# Side-chain swaps in an antibody Fv against a DUF1857 protein

A lone tryptophan, set on a strand among aliphatic side chains and charged loops, marks this site on a DUF1857 domain-containing protein from Streptomycetaceae. Every structure and outcome here reflects a computed view of the interface, not a laboratory measurement.

Target: MRTISATVPVNEPGRPDEVHLDRDDVWAGLLDKAQNAVPYVAGMQECTVVERRPDGLVREVVIHGERIREEVVFHPKRRVTFSRHDERATWLIHNDIAEDENGLTLTFSATMEIEEGEEGDGQAARVRVGYLEALRTTLARTRENVAAGSMVSVG

Starting Fv: VH: EVQLVESGGSVVQPGRALRLSCAASGIKFRKYKMYWVRQAPGKGLEWLGYIDGVDDTAYYADSVKGRFTISRDNSKNTLYLQMNSLRIEDTAVYYCAKDLFRFPDFPLLIGVWGQGTTVTVSS VL: QSVLTQPRSVSGSPGQSVTISCTGTSSNNFGKNDASWYQQHPGKAPKFMIYDGNERTSGVPDRFSGSKSGNTASLIISGLQAEDEADYYCSSNANNNIMVFGGGTQLTVL

The predicted pose of the binder on its target:
Amino acid sequence: MRTISATVPVNEPGRPDEVHLDRDDVWAGLLDKAQNAVPYVAGMQECTVVERRPDGLVREVVIHGERIREEVVFHPKRRVTFSRHDERATWLIHNDIAEDENGLTLTFSATMEIEEGEEGDGQAARVRVGYLEALRTTLARTRENVAAGSMVSVG
Amino acid sequence: EVQLVESGGSVVQPGRALRLSCAASGIKFRKYKMYWVRQAPGKGLEWLGYIDGVDDTAYYADSVKGRFTISRDNSKNTLYLQMNSLRIEDTAVYYCAKDLFRFPDFPLLIGVWGQGTTVTVSS
Amino acid sequence: QSVLTQPRSVSGSPGQSVTISCTGTSSNNFGKNDASWYQQHPGKAPKFMIYDGNERTSGVPDRFSGSKSGNTASLIISGLQAEDEADYYCSSNANNNIMVFGGGTQLTVL
Repeated sequence: MRTISATVPVNEPGRPDEVHLDRDDVWAGLLDKAQNAVPYVAGMQECTVVERRPDGLVREVVIHGERIREEVVFHPKRRVTFSRHDERATWLIHNDIAEDENGLTLTFSATMEIEEGEEGDGQAARVRVGYLEALRTTLARTRENVAAGSMVSVG
Repeated sequence: EVQLVESGGSVVQPGRALRLSCAASGIKFRKYKMYWVRQAPGKGLEWLGYIDGVDDTAYYADSVKGRFTISRDNSKNTLYLQMNSLRIEDTAVYYCAKDLFRFPDFPLLIGVWGQGTTVTVSS
Repeated sequence: QSVLTQPRSVSGSPGQSVTISCTGTSSNNFGKNDASWYQQHPGKAPKFMIYDGNERTSGVPDRFSGSKSGNTASLIISGLQAEDEADYYCSSNANNNIMVFGGGTQLTVL
């Protein structure tokens, strides 16, 4: 089992024209992604919440033509956890909102079985690259939602 | 170290059948989608299809659909290609290959290739 | 039927750079998909070189890189060496369950 992660700043200093996101904004984006993942996840075709729980939900998704059941746990304004249980593998993902000396950060991480040696290094690299793109997409979609909400009162 | 070794290639007459095998080692075979790809003499690579490891669902290129069958035996770490009604244009080196990653979060991607086995269809 | 178009051949001298293009159809290619690239020396199996646009597999020199502009993916080989003389294939997904290869490009190092 290895943990593979990617982290980006929520508000990059070199982008002064971008809408600023606070922790509540990022949290709303993660909640939307958990319940309505199609706009956020490349290759995702369907996302249906099949059960709601006090601290999470169960969803069924179709990604790259495959139907998958995921259990989702919410840790408000801090973490969303996704888990899959099937005969092939156990797979655990965290989406974490944190803070460093430069402001808010967003981290996606996966704990999974990967092969040893160079094969496993290639698998880990693919996950990390995919997470960098997913992080950027998630923040971009979150900014769009915030901008749309901010524009409603202007009319 | 992942190794894929094809076997079963031979010289056969048109209309005959042939079964190719691919022995896999160095991986948890059942977790990976597996591919067949062929290359006719002097020609490019032609993707033939793949089979999933969990439910044995297989998908085929239109060129071989209905004539070729991909199967696997996870207890033997072996992939098979059953080729029926062989034609002269099926003459090729046949490669097995392994998907890079076992989770559906990523699209299909051929990573590791075998050495190939040669099928010659001639009268 | 390949939906990915590559030039039949390209050539370059040692130390130069060459670019091998891979152009999809207007309806469904590199707008949403990334190319992968395979190298094949005569009599050998293909070798997986580049995936997800520009990620190199282990052992592939950094003089090999990939890029994408519009519906064309490119393999760029800088600092050309004699051992780079080979056939090169791009690949992408036609849909969730079907892969396709380009027709292949023969690189000659003069």

Numbering is sequential along each chain. Binder residues are marked VH or VL; unmarked residues are the target's. Each step modifies the reference, the best design so far, and is compared with it.

## VH Lys98Asn and Arg102Ala

With VH Lys98Asn and Arg102Ala in CDR-H3, the Fv is predicted to bind far worse. In the reference, the lysine pairs with Glu119 and the arginine hydrogen-bonds to the Glu113 backbone. No reliable pose emerges, possibly because this acidic stretch loses its positive partners.

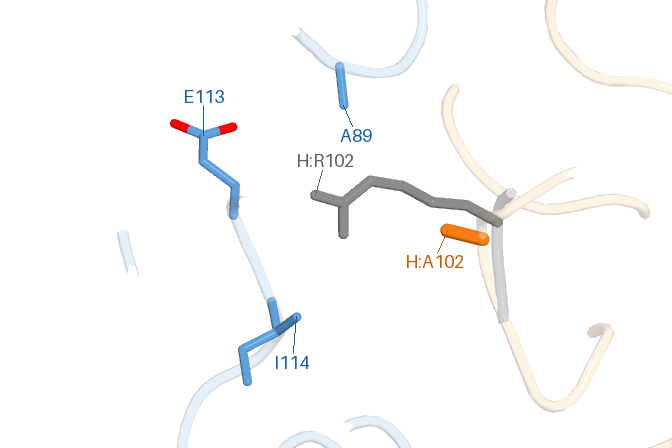
VH Arg102Ala near target Ala89, Glu113 and Ile114, with the old side chain gray, the new orange and target residues blue. Only one of the repeated predictions is pictured each time, with dashes for its possible hydrogen bonds; some don't hold up in repeat predictions, and the text doesn't count them.

## VH Arg102Asp; VL Ser58Asp and Asn96Arg

Combining VH Arg102Asp with VL Ser58Asp and Asn96Arg ranks far worse. The original residues contact Glu113, Glu118 and His64, respectively. Both new carboxylates would face glutamates, so repulsion is plausible, although the variant cannot be placed with confidence.

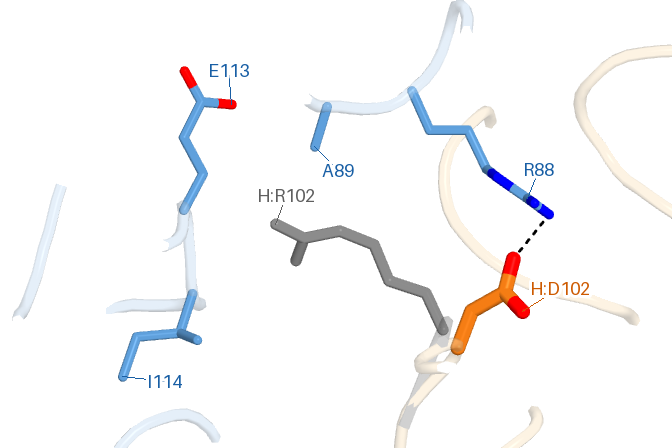
VH Arg102Asp beside target Arg88, Ala89, Glu113 and Ile114.

## VH Leu100Tyr and Pro107Val; VL Tyr51Leu

VH Leu100Tyr and Pro107Val, with the framework swap VL Tyr51Leu, are predicted to weaken binding. The new tyrosine reaches Glu119 and the new leucine still meets Arg126, but valine lacks proline's backbone hydrogen bond to Arg126. CDR-H1 also loses hydrogen bonds, and these losses may outweigh the added packing.

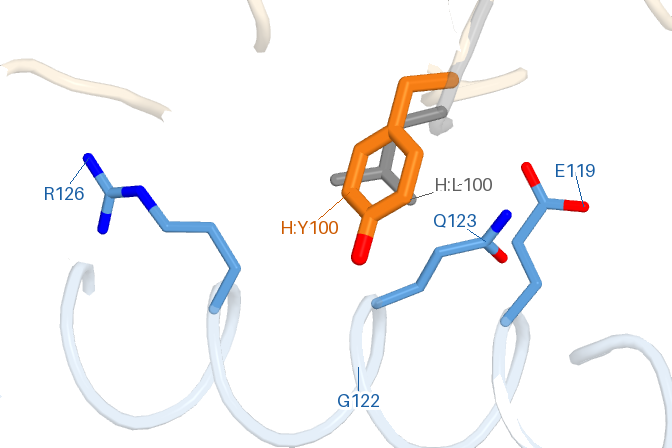
VH Leu100Tyr with target Glu119, Gly122, Gln123 and Arg126.

## VH Lys31Leu and Lys33Pro

After VH Lys31Leu and Lys33Pro in CDR-H1, predicted binding is essentially unchanged. Salt bridges to Glu113 and Glu66 disappear; leucine rests against Glu113, while proline makes no lasting contact. New hydrogen bonds from VH Lys28 to Ile114 and Glu115 may compensate. Neither swap is kept.

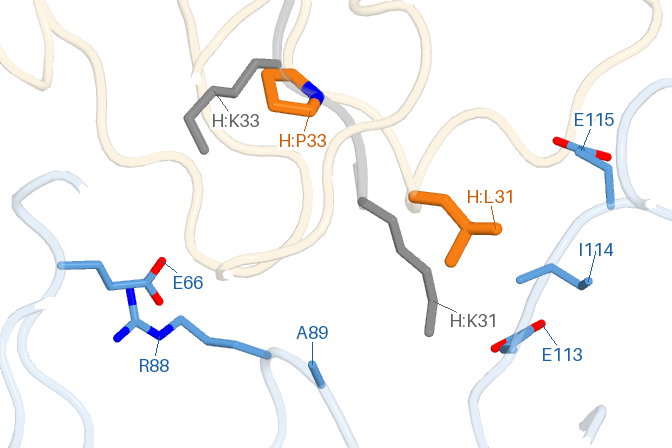
VH Lys31Leu and Lys33Pro near target Glu66, Arg88 and Glu113.

## VH Pro104Lys and Asp105Phe

The CDR-H3 pair VH Pro104Lys and Asp105Phe comes out far behind in the prediction. Proline nestles against Ile63, Glu66 and Ile68, and aspartate pairs with Arg84. The variant has no dependable pose, perhaps because it puts charge among the isoleucines while removing the arginine's partner.

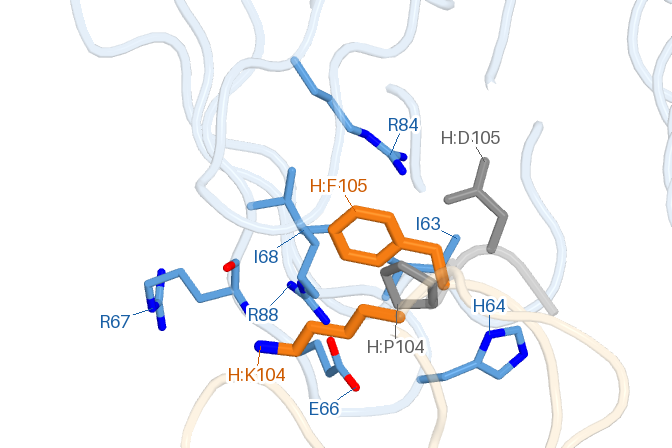
VH Pro104Lys and Asp105Phe, overlaid on the reference pose, near target Ile63, Ile68 and Arg84.

## VH Tyr32Val and Leu100Pro; VL Ser58Arg

With VH Tyr32Val, VH Leu100Pro and VL Ser58Arg, predicted binding is sharply reduced. The replaced residues all form hydrogen bonds: tyrosine to Glu115 and Gln123, the leucine backbone to Gln123, and serine to Glu118. Valine lacks a hydroxyl and proline a backbone NH, which may explain why no convincing complex forms.

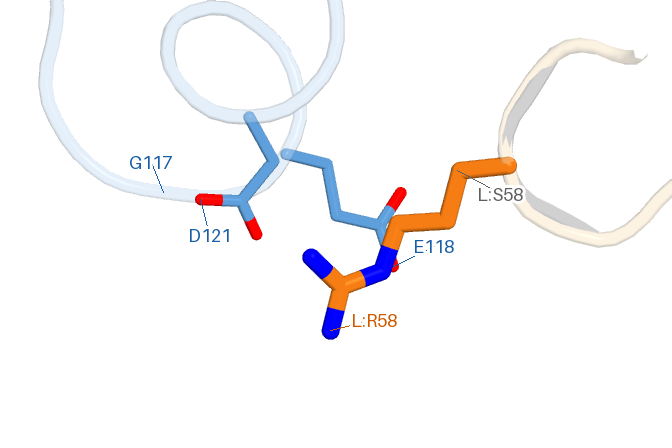
VL Ser58Arg, overlaid on the reference pose, beside target Gly117, Glu118 and Asp121.

## VH Tyr32Phe; VL Glu55Ile

Together, VH Tyr32Phe and VL Glu55Ile rank far worse. Phenylalanine keeps the ring but cannot reproduce tyrosine's hydroxyl bonding near Glu115 and Gln123. That loss could matter, but the CDR-L2 glutamate lying against Val129 changes too, and the variant's placement is uncertain.

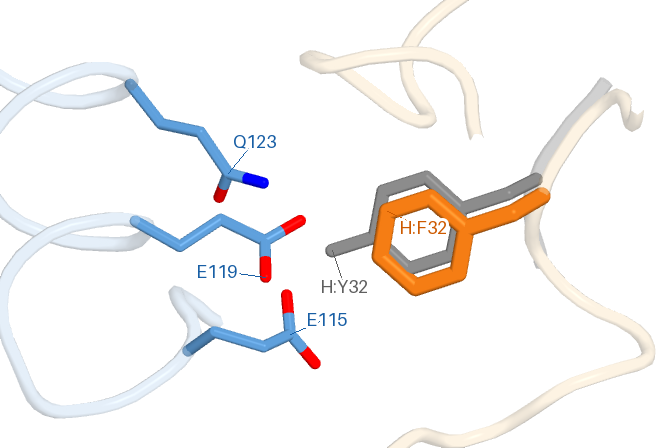
VH Tyr32Phe with target Glu115, Glu119 and Gln123.

## VH Arg102Phe and Phe103Ile

The design carrying VH Arg102Phe and Phe103Ile is predicted to bind better and becomes the reference. VH Phe102 trades arginine's Glu113 contacts for packing and a backbone hydrogen bond with Arg88. VH Ile103 gives up Ala89 but retains Trp91 and Met112, suitable partners for an aliphatic group. Positive charge at VH 102 thus appears dispensable.

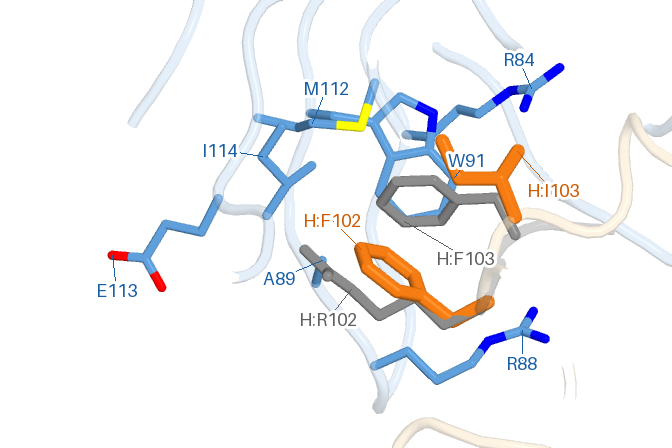
VH Arg102Phe and Phe103Ile among target Arg88, Trp91, Met112 and Glu113.

## VH Phe106Tyr and Leu109Tyr

VH Phe106Tyr and Leu109Tyr in CDR-H3 are predicted to weaken binding greatly. Both original side chains lie against Arg126 on a target helix, with phenylalanine also touching Val127. No trustworthy pose remains, suggesting that this surface accommodates extra bulk or hydroxyls poorly.

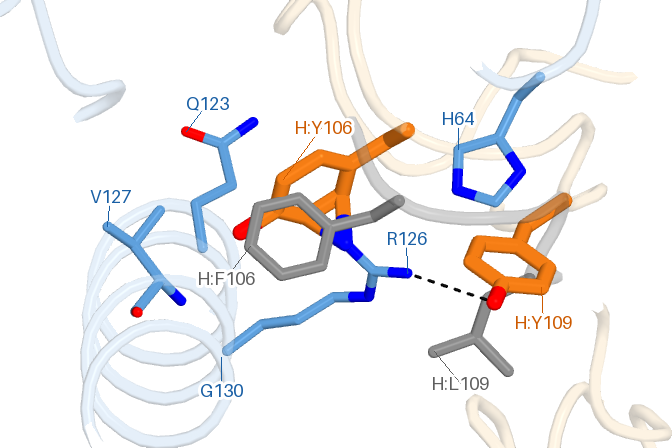
VH Phe106Tyr and Leu109Tyr near target His64, Arg126 and Val127.

## VH Phe101Ser; VL Asn97Thr

This step, VH Phe101Ser with VL Asn97Thr, ranks worse. Phenylalanine spans Met112, Ile114, Gln123 and Val127, whereas serine only grazes Gln123 and Arg126. VL 97 has no stable contact in either form, so lost hydrophobic packing is the likelier cause in this background.

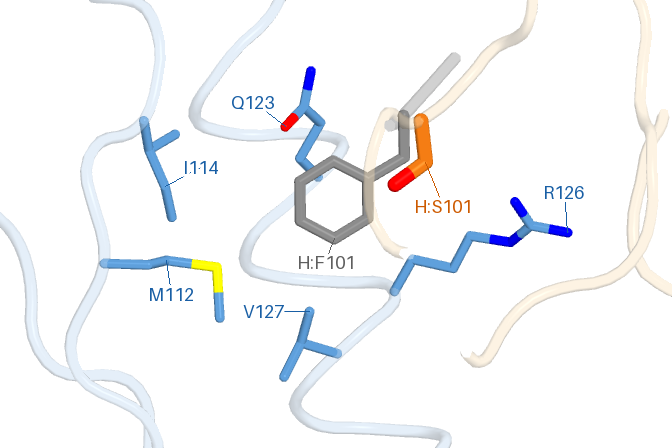
VH Phe101Ser with target Met112, Ile114, Gln123 and Val127.

## VH Asp52Asn, Phe101Ser and Phe106Leu

VH Asp52Asn, Phe101Ser and Phe106Leu come out ahead in the prediction and are carried forward. In CDR-H2, aspartate only brushes Arg88; asparagine hydrogen-bonds to the Gly65 backbone and meets Glu66 without charge repulsion. Serine now bonds to Glu115, while leucine keeps the helix contacts and adds a backbone hydrogen bond to His64. The cost of serine apparently depends on, or is offset by, its companion swaps.

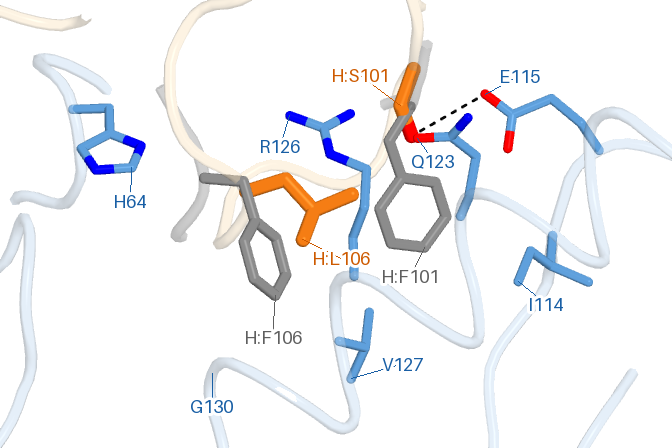
VH Phe101Ser and Phe106Leu near target His64, Glu115, Gln123 and Arg126.

## VL Ala35Val, Asn95Ser and Asn96Pro

With VL Ala35Val, Asn95Ser and Asn96Pro, predicted binding is improved, giving a new reference. Proline preserves asparagine's contacts with Gly43 and Gln45, adds His64 and may stiffen CDR-L3. The other positions make no persistent target contact, though indirect contributions remain possible.

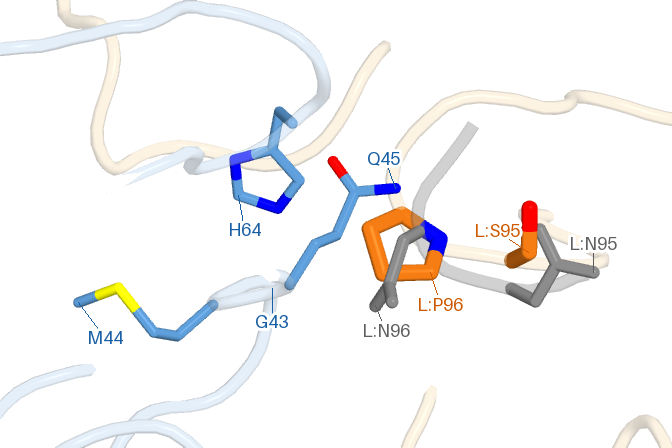
VL Asn96Pro and Asn95Ser beside target Gly43, Met44, Gln45 and His64.

## VH Asn52Met and Asp105Gln

The variant with VH Asn52Met and Asp105Gln ranks about level with the reference, which stays. Methionine replaces the Gly65 hydrogen bond with packing. Glutamine loses the Arg84 salt bridge but keeps Ile63 and gains Trp91. Added packing and a salt bridge from VL Asp52 to Arg126 may balance the losses.

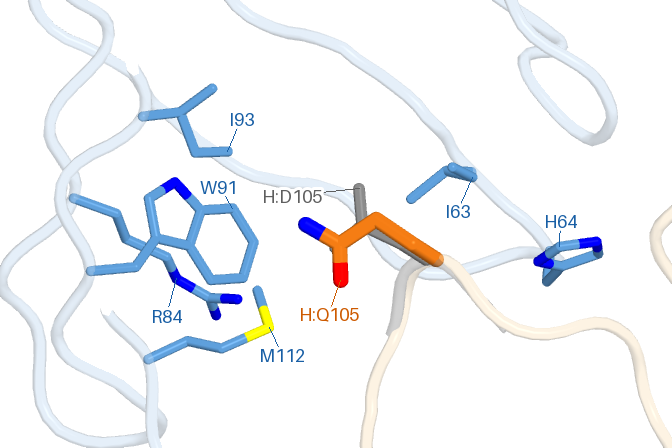
VH Asp105Gln among target Ile63, Arg84 and Trp91.

## VH Lys28Leu and Pro104Leu

VH Lys28Leu and Pro104Leu leave the Fv behind in the prediction. VH 28 has no steady partner before or after. VH Leu104 retains Ile68 and Trp91 and adds Glu66, but backbone hydrogen bonding to His64 shifts from VH 104 and 106 to VH 105. Proline may therefore hold a more favorable loop shape.

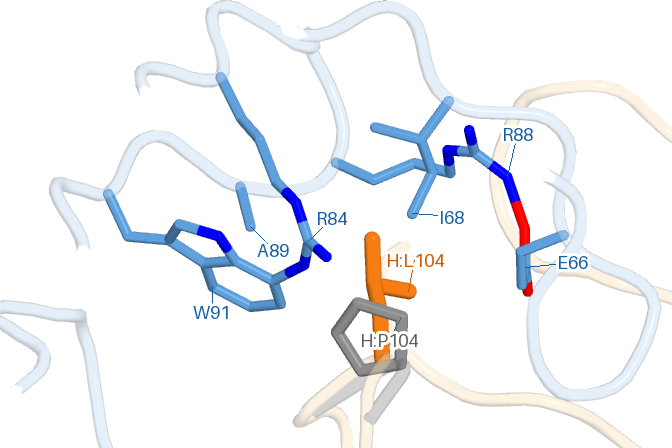
VH Pro104Leu with target Glu66, Ile68 and Trp91.

## VH Phe102Leu and Pro107Leu

An Fv bearing VH Phe102Leu and Pro107Leu is predicted to bind far worse. VH Phe102 by now lies along Glu113, Ile114 and Glu115; leucine moves toward Met112 and Gln123, losing a backbone hydrogen bond to Glu115. VH Leu107 keeps the Arg126 bond but exchanges His64 for Ala42. CDR-H1 salt bridges also break, suggesting a wider rearrangement.

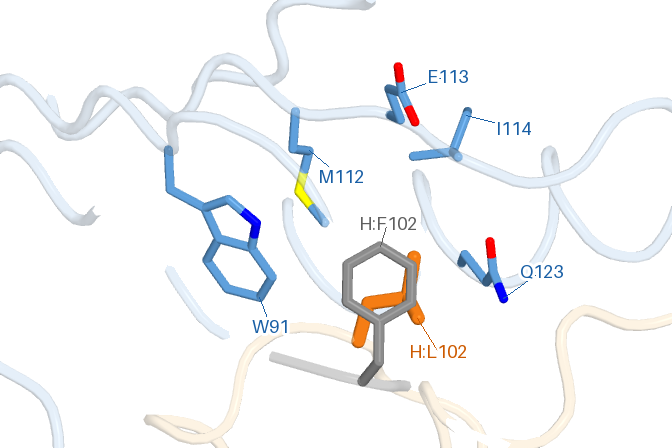
VH Phe102Leu, with the old binder overlaid on the new pose, near target Met112, Ile114 and Gln123.

## VH Asp105Lys and Pro107Arg

Introducing VH Asp105Lys and Pro107Arg greatly reduces predicted binding. Aspartate pairs with Arg84, and proline contacts His64 and Arg126. The variant's pose is unresolved, but positive charges beside these arginines would plausibly be repelled.

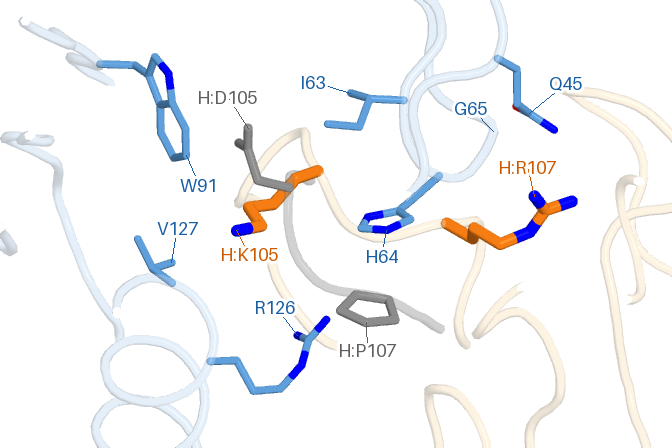
VH Asp105Lys and Pro107Arg near target Ile63, His64, Trp91 and Arg126.

## The final design and what the target favors

The best design is the reference established by the three VL swaps, and it ranks far better than the start. It carries VH Asp52Asn, Phe101Ser, Arg102Phe, Phe103Ile and Phe106Leu, with VL Ala35Val, Asn95Ser and Asn96Pro.

Final Fv: VH: EVQLVESGGSVVQPGRALRLSCAASGIKFRKYKMYWVRQAPGKGLEWLGYINGVDDTAYYADSVKGRFTISRDNSKNTLYLQMNSLRIEDTAVYYCAKDLSFIPDLPLLIGVWGQGTTVTVSS VL: QSVLTQPRSVSGSPGQSVTISCTGTSSNNFGKNDVSWYQQHPGKAPKFMIYDGNERTSGVPDRFSGSKSGNTASLIISGLQAEDEADYYCSSNASPNIMVFGGGTQLTVL

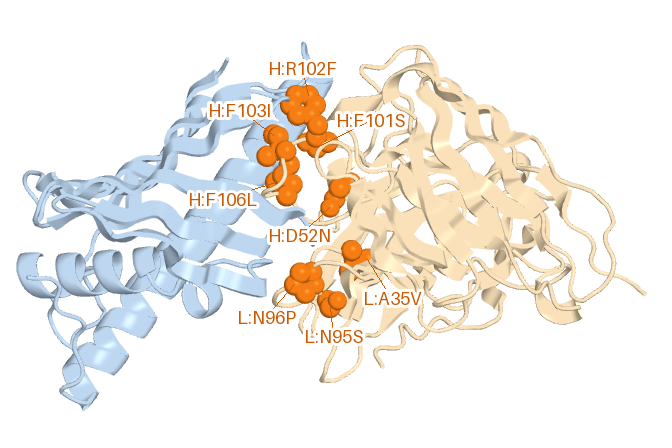
The final complex, with the target pale blue, the binder pale orange and side chains that differ from the start as orange spheres.

The predictions favor a largely hydrophobic CDR-H3 at the center of the interface. Phenylalanine at VH 102 follows the Glu113 to Glu115 loop, isoleucine at VH 103 covers Met112, Ile114 and Val127, and leucines at VH 106 and 109 meet the Arg126 helix. Prolines at VH 104, VH 107 and VL 96 surround His64, where backbone geometry appears important.

Around this core, the favored design keeps VH Tyr32 bonded to Glu115 and a neutral residue at VH 52 beside Glu66. VH Asp105 complements Arg84, although glutamine is tolerated in one combination, as is loss of the lysines at VH 31 and 33. Serine at VH 101 is favored only alongside VH Asn52 and Leu106.

The predictions argue against acids facing Glu113 and Glu118, positive charges at VH 104, 105 and 107, tyrosines at VH 106 and 109, and removal of the CDR-H3 prolines or the VH Tyr32 hydroxyl. Because every step combines swaps, these single-position preferences remain inferences.